# A nanobody against a DUF5348 protein

The target is a DUF5348 domain-containing protein from Pseudomonadaceae, possibly a single domain of it.

Target sequence: MLKPGVRYLLIDLDESIPGYLLDNIYYEDGHRCGELKDGTFYYNMIDGITGEPKYPDGRAGHLDGMEIIRVGDGLRFRLEPEDA

Starting nanobody, numbered sequentially along the chain: QVQLVESGGGLVQPGGSLRLSCAASGFTLRNYWMSWVRQAPGEGFEWVSSIGRIGLTQDGDSAKGRFTTSRDDAKNTLYLQMSNLQPEDTGVYYCATAKRTGVTVTYESWGQGTQVTVSS

Here is the predicted structure of the unmutated complex.
């Protein structure tokens, strides 16, 4: 269960960090790029004017423990809390 | 220096296939939103598809069901596999670094383009 107010780094196989989750919103470079909703991970564009997510069909994967499992090939991104 | 070089274009008959490549240098391609964009003679640019940092794609209406965008991180190269090509797909195809802001896309770095011609 992801803690409120805690940034969770999304970590790829090569230890690169494409983005992070904060309060179930996924960010890249400070921009909202997706969300976790009911265990489903969505990776799609955010409305740049309102800041609200836009996802006609952006299903990108699902949460499994502390990992995001990518749709299609099942690639696992690790989630680690960023300590302050 | 940042550089994008497209290749793989050519002349094909309707219904044919082509695979375009976009070799990137001076930056790590997987860390960017990347897009394929095309321009038909006498027309503006049309978004074809994009691939995000986590390796998933979004396709424009013209690409759905026919074109597949992929990325080879080891070769720092973006691909566009095109199938069932039609004359309206004729144009110059560019790869570009892209930034998505709301419903608009801003293209920051571009390649020189590769010509695709679909004609009987």

All structures and effects on binding described here come from computational prediction, not from experiments.

## CDR1 and the CDR2 loop

The first mutant, p.Gly52Pro/p.Arg53Tyr, is predicted to bind far more weakly than the starting design. Originally, the binder's Gly52 grazes the target's Tyr43, while Arg53 forms a salt bridge with the target's Asp29, rests against Pro18 and Glu28, and hydrogen-bonds with Tyr43 and the Pro18 backbone. The mutant has no reliable bound structure. Tyrosine removes a positive charge beside two acidic residues and proline restricts the backbone, so either could be responsible.

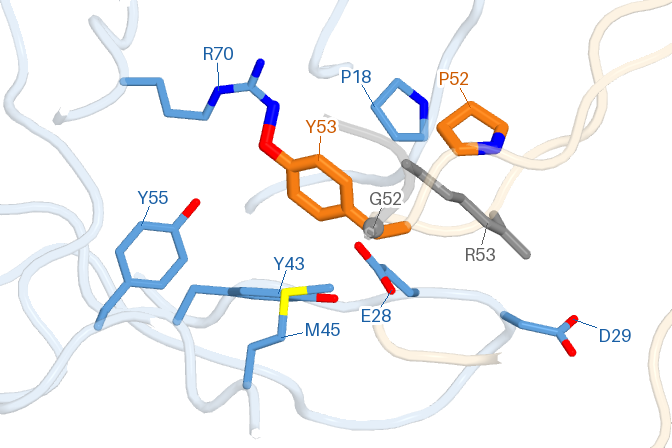
The p.Gly52Pro/p.Arg53Tyr site, with old side chains in gray, new ones in orange and target residues, including Pro18, Glu28, Asp29 and Tyr43, in blue. Dashes in these pictures mark polar contacts in a single prediction; only those that persist from model to model count as bonds in the text.

In CDR1, p.Arg30Tyr is expected to reduce affinity sharply. The binder's Arg30 forms salt bridges with the target's Asp12 and Asp14 and a hydrogen bond with Ser16; with tyrosine there, the nanobody cannot be placed with confidence. This acidic loop probably needs a positively charged partner.

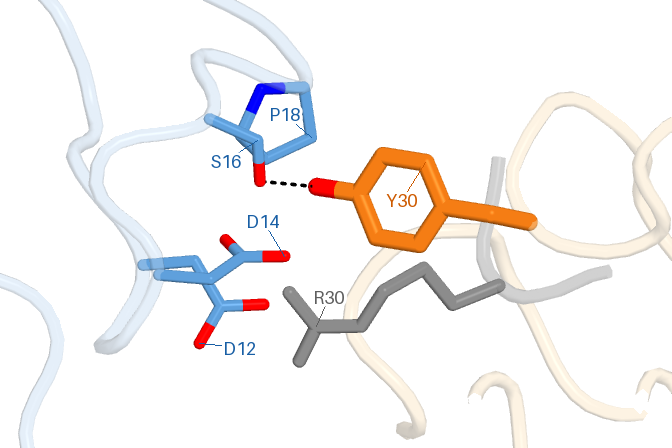
The p.Arg30Tyr substitution beside the target's Asp12, Asp14 and Ser16.

With p.Gly52Ser/p.Arg53Lys, predicted binding is stronger, and this mutant becomes the best design so far. Ser52 packs against the target's Tyr43 and Met45, where glycine offered only a glancing contact. Lys53 keeps the salt bridge to the target's Asp29 and the packing on Pro18 and Glu28, though it lacks arginine's hydrogen bonds in this model.

Elsewhere, the binder's Asn31 gains a hydrogen bond to the target's Ser16, Leu56 replaces Trp33 against the target's Tyr43, and the binder's Arg71 approaches the like-charged target Arg70. Filling a small gap while keeping the charge may explain the gain, but neither substitution can take the credit alone.

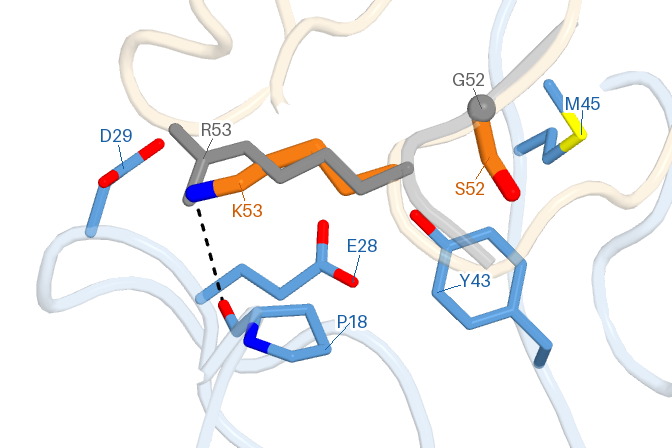
The p.Gly52Ser/p.Arg53Lys pair with the target's Pro18, Glu28, Asp29, Tyr43 and Met45.

## The CDR3 contact and its CDR1 and CDR2 neighbours

Introducing p.Arg100Met into this new background reduces predicted binding. In CDR3, Arg100 lies against the target's Cys33 and hydrogen-bonds to the Asn44 backbone. Methionine keeps the Cys33 contact and adds one with the target's Met45, but its side chain cannot donate a hydrogen bond. The binder's Asn31 also loses its bond to the target's Ser16. Extra hydrophobic contact apparently does not replace the polar attachment.

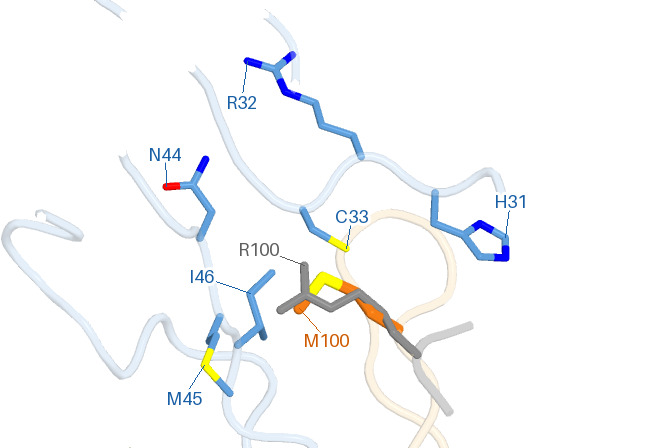
The p.Arg100Met substitution near the target's Cys33, Asn44 and Met45.

The mutant p.Arg30Asn/p.Ser52Gly is predicted to bind much more weakly than the best design so far, and it yields no trustworthy complex. Neutral asparagine cannot reproduce Arg30's salt bridges to the target's Asp12 and Asp14, and glycine removes the side chain that meets the target's Tyr43 and Met45. The result agrees with a need for charge at position 30, without isolating it.

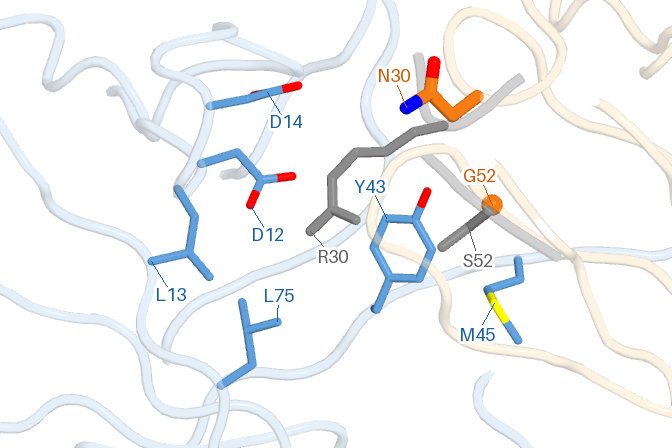
The p.Arg30Asn/p.Ser52Gly sites with the target's Asp12, Asp14, Tyr43 and Met45.

Predicted binding is also weaker with p.Arg100Ser. Serine only brushes the target's Glu28, His31, Cys33 and Ile46, and the hydrogen bond to the Asn44 backbone is gone. The binder's Trp33 regains the target's Tyr43, while Ile54 loses its packing on the target's Phe41. Serine can donate a hydrogen bond but is probably too short here, which suggests that reach matters as well as polarity.

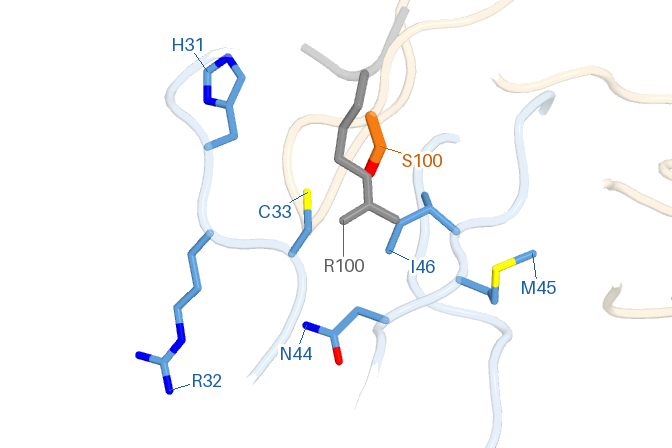
The p.Arg100Ser substitution with the target's His31, Cys33, Asn44 and Ile46.

For p.Ser52Gly/p.Val103Ile, predicted binding is greatly reduced. The binder again gives up Ser52's contact with the target's Tyr43 and Met45, and it enlarges Val103, which only skims the target's Ile46 and Gly51. No dependable structure emerges to show whether the isoleucine fits.

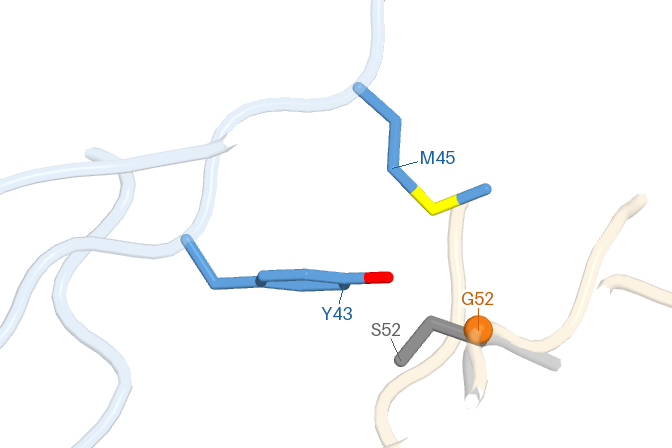
The p.Ser52Gly substitution beside the target's Tyr43 and Met45.

Combining p.Ser52Gly/p.Gly55Pro is expected to reduce affinity severely, again leaving the binding mode uncertain. Gly55 has little contact with the target beyond a light touch on Arg70, but proline could distort the turn between the binder's Ile54 and Leu56, which both pack against the target. Losing Ser52 is common to three much poorer mutants, yet each carries a second substitution, and the starting design docks with Gly52.

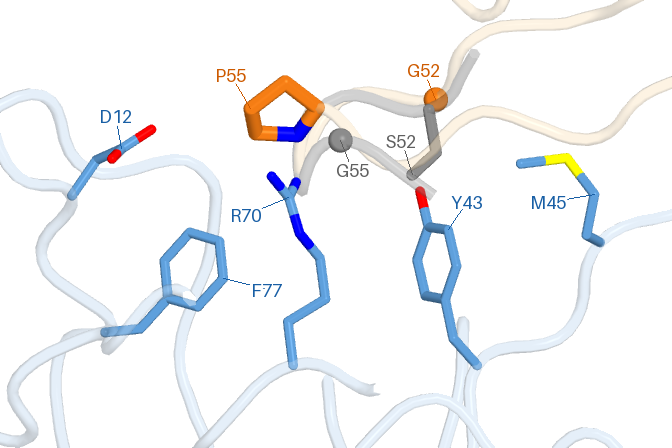
The p.Ser52Gly/p.Gly55Pro pair near the target's Tyr43, Met45 and Arg70.

## Along CDR3

The mutant p.Thr101Ser/p.Gly102Thr is predicted to bind more tightly and takes over as the best design so far. Ser101 settles against the target's His31, which threonine hardly reached. At position 102, glycine's backbone hydrogen bond to the target's His31 gives way to a bond from threonine to the Arg32 backbone. Small hydroxyl-bearing residues seem to suit this exposed strand, although their separate contributions are unknown.

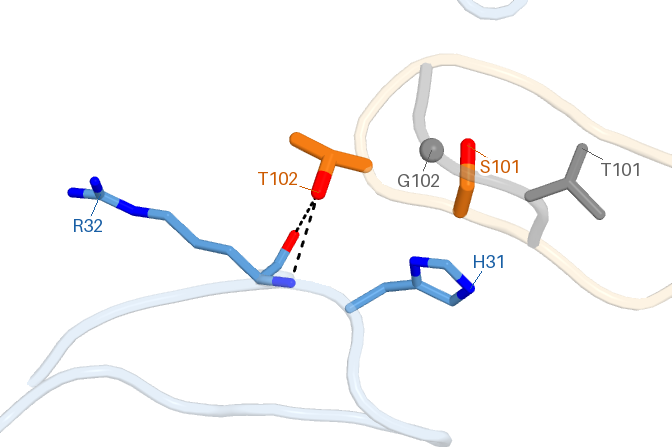
The p.Thr101Ser/p.Gly102Thr pair beside the target's His31 and Arg32.

From this design, p.Ser101Gly/p.Tyr107Val makes predicted binding far weaker. Gly101 retains only faint contact with the target's His31 and Ile46. Tyr107 packs on the target's Gly48 and hydrogen-bonds to its backbone, whereas valine barely reaches it. The binder's Thr102 and Asn31 lose their hydrogen bonds too, while Arg30 and Trp33 gain bonds to the target's Ser16 and Glu28, respectively. Shrinking both side chains plausibly loosens the hold of CDR3.

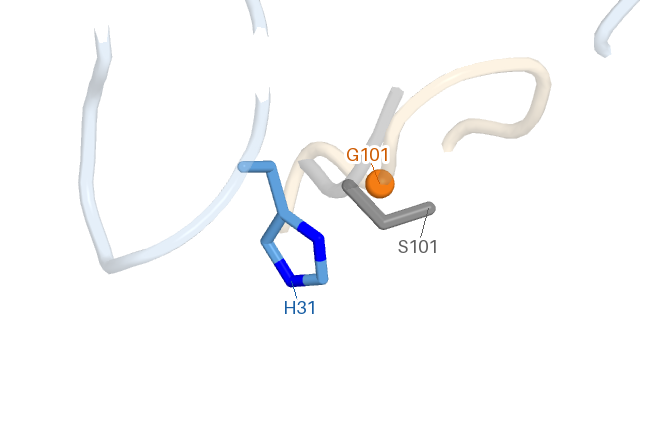
The p.Ser101Gly substitution next to the target's His31.

On its own, p.Tyr107His is expected to reduce affinity by a large margin. Histidine keeps both the packing on the target's Gly48 and the hydrogen bond to its backbone, so the contacts do not explain the loss. Preserving the same kinds of interaction does not guarantee an equivalent residue.

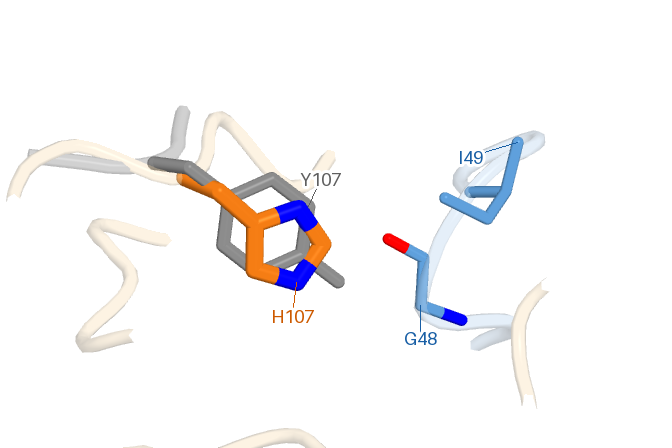
The p.Tyr107His substitution by the target's Gly48 and Ile49.

With p.Arg100Ile, predicted binding is much weaker and no convincing complex forms. Arg100 at this stage packs on the target's Cys33 and Ile46 and still bonds to the Asn44 backbone. Isoleucine, like methionine, offers no side-chain donor, and its short, branched shape may be harder to accommodate.

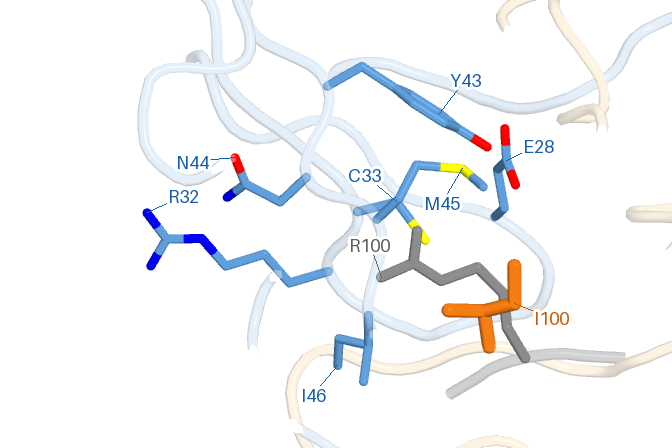
The p.Arg100Ile substitution among the target's Cys33, Tyr43, Asn44 and Ile46.

The substitutions p.Arg100Trp/p.Ser101His together greatly reduce predicted binding, and the nanobody's position cannot be resolved with confidence. Two rings replace the flexible arginine beside the target's Cys33 and Asn44 and the small serine against its His31. Tryptophan has a donor, but on a rigid ring that may not reach the same backbone site; crowding by either residue is also possible.

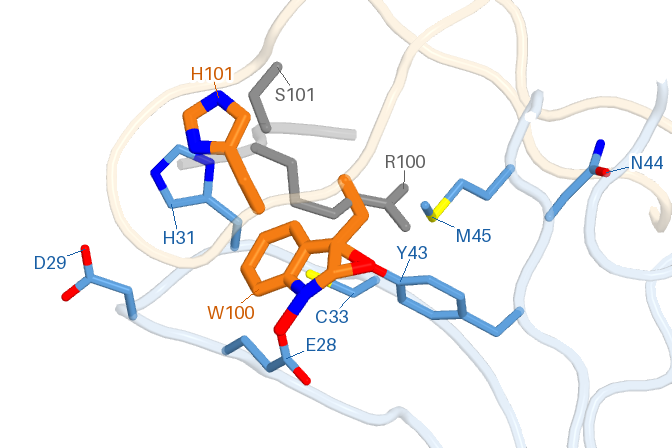
The p.Arg100Trp/p.Ser101His pair with the target's His31, Cys33 and Asn44.

## The surface from the target's Met45 to Lys54

At the far end of CDR2, p.Gln58Glu is expected to enhance affinity, making this mutant the best design so far. Gln58 packs on the target's Met45 and Tyr55; glutamate keeps Met45 and contacts Lys54 instead of Tyr55. A negative charge of similar shape near that lysine is probably favorable, although no salt bridge between them is modelled. The gain comes despite the binder's Arg30 moving close to the target's Arg70.

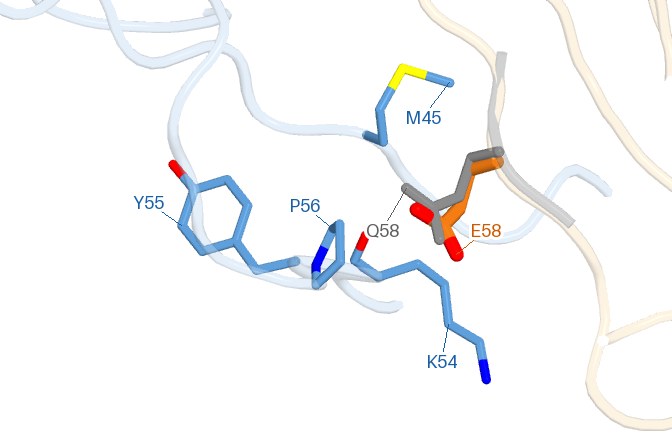
The p.Gln58Glu substitution with the target's Met45, Lys54 and Tyr55.

Adding p.Ser101Tyr/p.Thr104Pro reduces predicted binding. Where serine packs only on the target's His31, Tyr101 also meets Asp29 and Cys33 and hydrogen-bonds to Glu28. Pro104 packs on the target's Thr50, replacing threonine's slight contact with Ile46. The binder's Arg30, Arg100 and Val105 gain interactions as well, while Asn31 loses its bond to the target's Ser16 and Trp33 leaves the target's Met45. The contacts give no clear explanation, but a busier interface is not necessarily a better one.

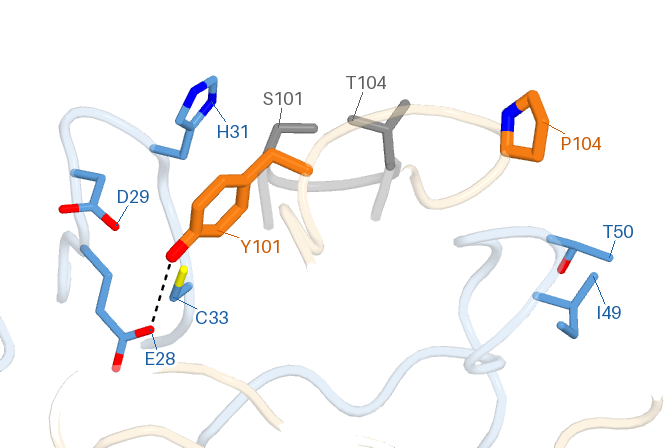
The p.Ser101Tyr/p.Thr104Pro pair with the target's Glu28, Asp29, His31, Cys33 and Thr50.

The mutant p.Ser50Tyr is predicted to bind far more weakly. Ser50, at the base of CDR2, lightly touches the target's Met45 and Gly48, whereas tyrosine presses against Ile46 and Gly48. The binder's Glu58 gains a salt bridge to the target's Lys54, and Arg30 and Trp33 gain polar contacts. However, framework Trp47 loses its packing on that lysine and Asn31 loses its bond to the target's Ser16. The large ring may shift the nanobody's seating.

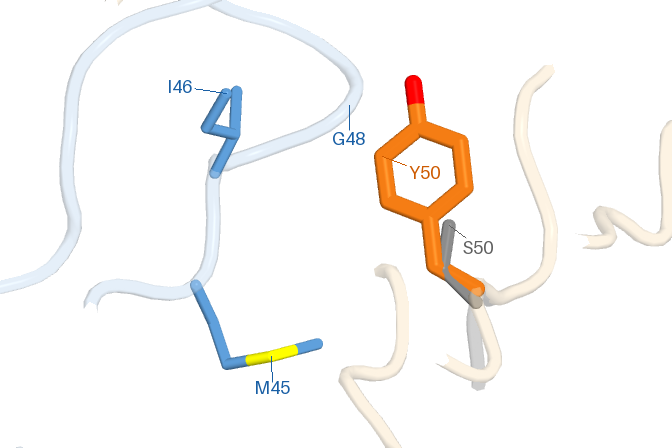
The p.Ser50Tyr substitution beside the target's Met45, Ile46 and Gly48.

## The whole interface

The best design overall carries p.Gly52Ser/p.Arg53Lys/p.Gln58Glu/p.Thr101Ser/p.Gly102Thr. It is predicted to bind far more tightly than the starting nanobody, with a confidently modelled interface.

Final sequence: QVQLVESGGGLVQPGGSLRLSCAASGFTLRNYWMSWVRQAPGEGFEWVSSISKIGLTEDGDSAKGRFTTSRDDAKNTLYLQMSNLQPEDTGVYYCATAKRSTVTVTYESWGQGTQVTVSS

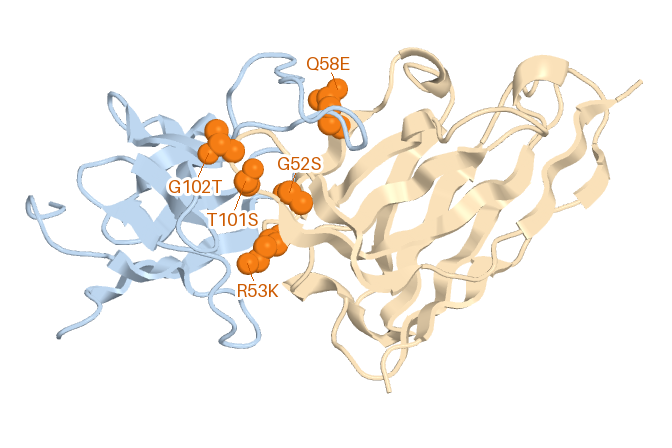
The final complex, with the target in pale blue, the binder in pale orange and side chains that differ from the start as orange spheres.

The predictions favor a binder that surrounds a hydrophobic center with matched charges. The binder's Trp33, Ser52, Ile54 and Leu56 cover the target's Tyr43 and its neighbours, with Ile54 also reaching Pro18, Phe41 and Phe77; the three hydrophobic residues go unvaried, so their role rests on contacts alone. Around them, the target favors positive side chains at binder position 30, facing its Asp12 and Asp14, and at 53, facing its Asp29. Its Lys54 suits acidic partners, Glu58 and framework Asp61.

In CDR3, the predictions favor a long hydrogen-bond donor, arginine, at 100 to reach the target's Asn44 backbone, small hydroxyl-bearing residues at 101 and 102 along the target's His31 and Arg32, and tyrosine at 107 against its Gly48. They argue against removing the charge at 30, replacing Arg100 or Tyr107, and putting a large ring at 50. Glycine at 52, rings at 53 or 101, and proline at 52, 55 or 104 also warrant caution, though these substitutions are tested only in combination.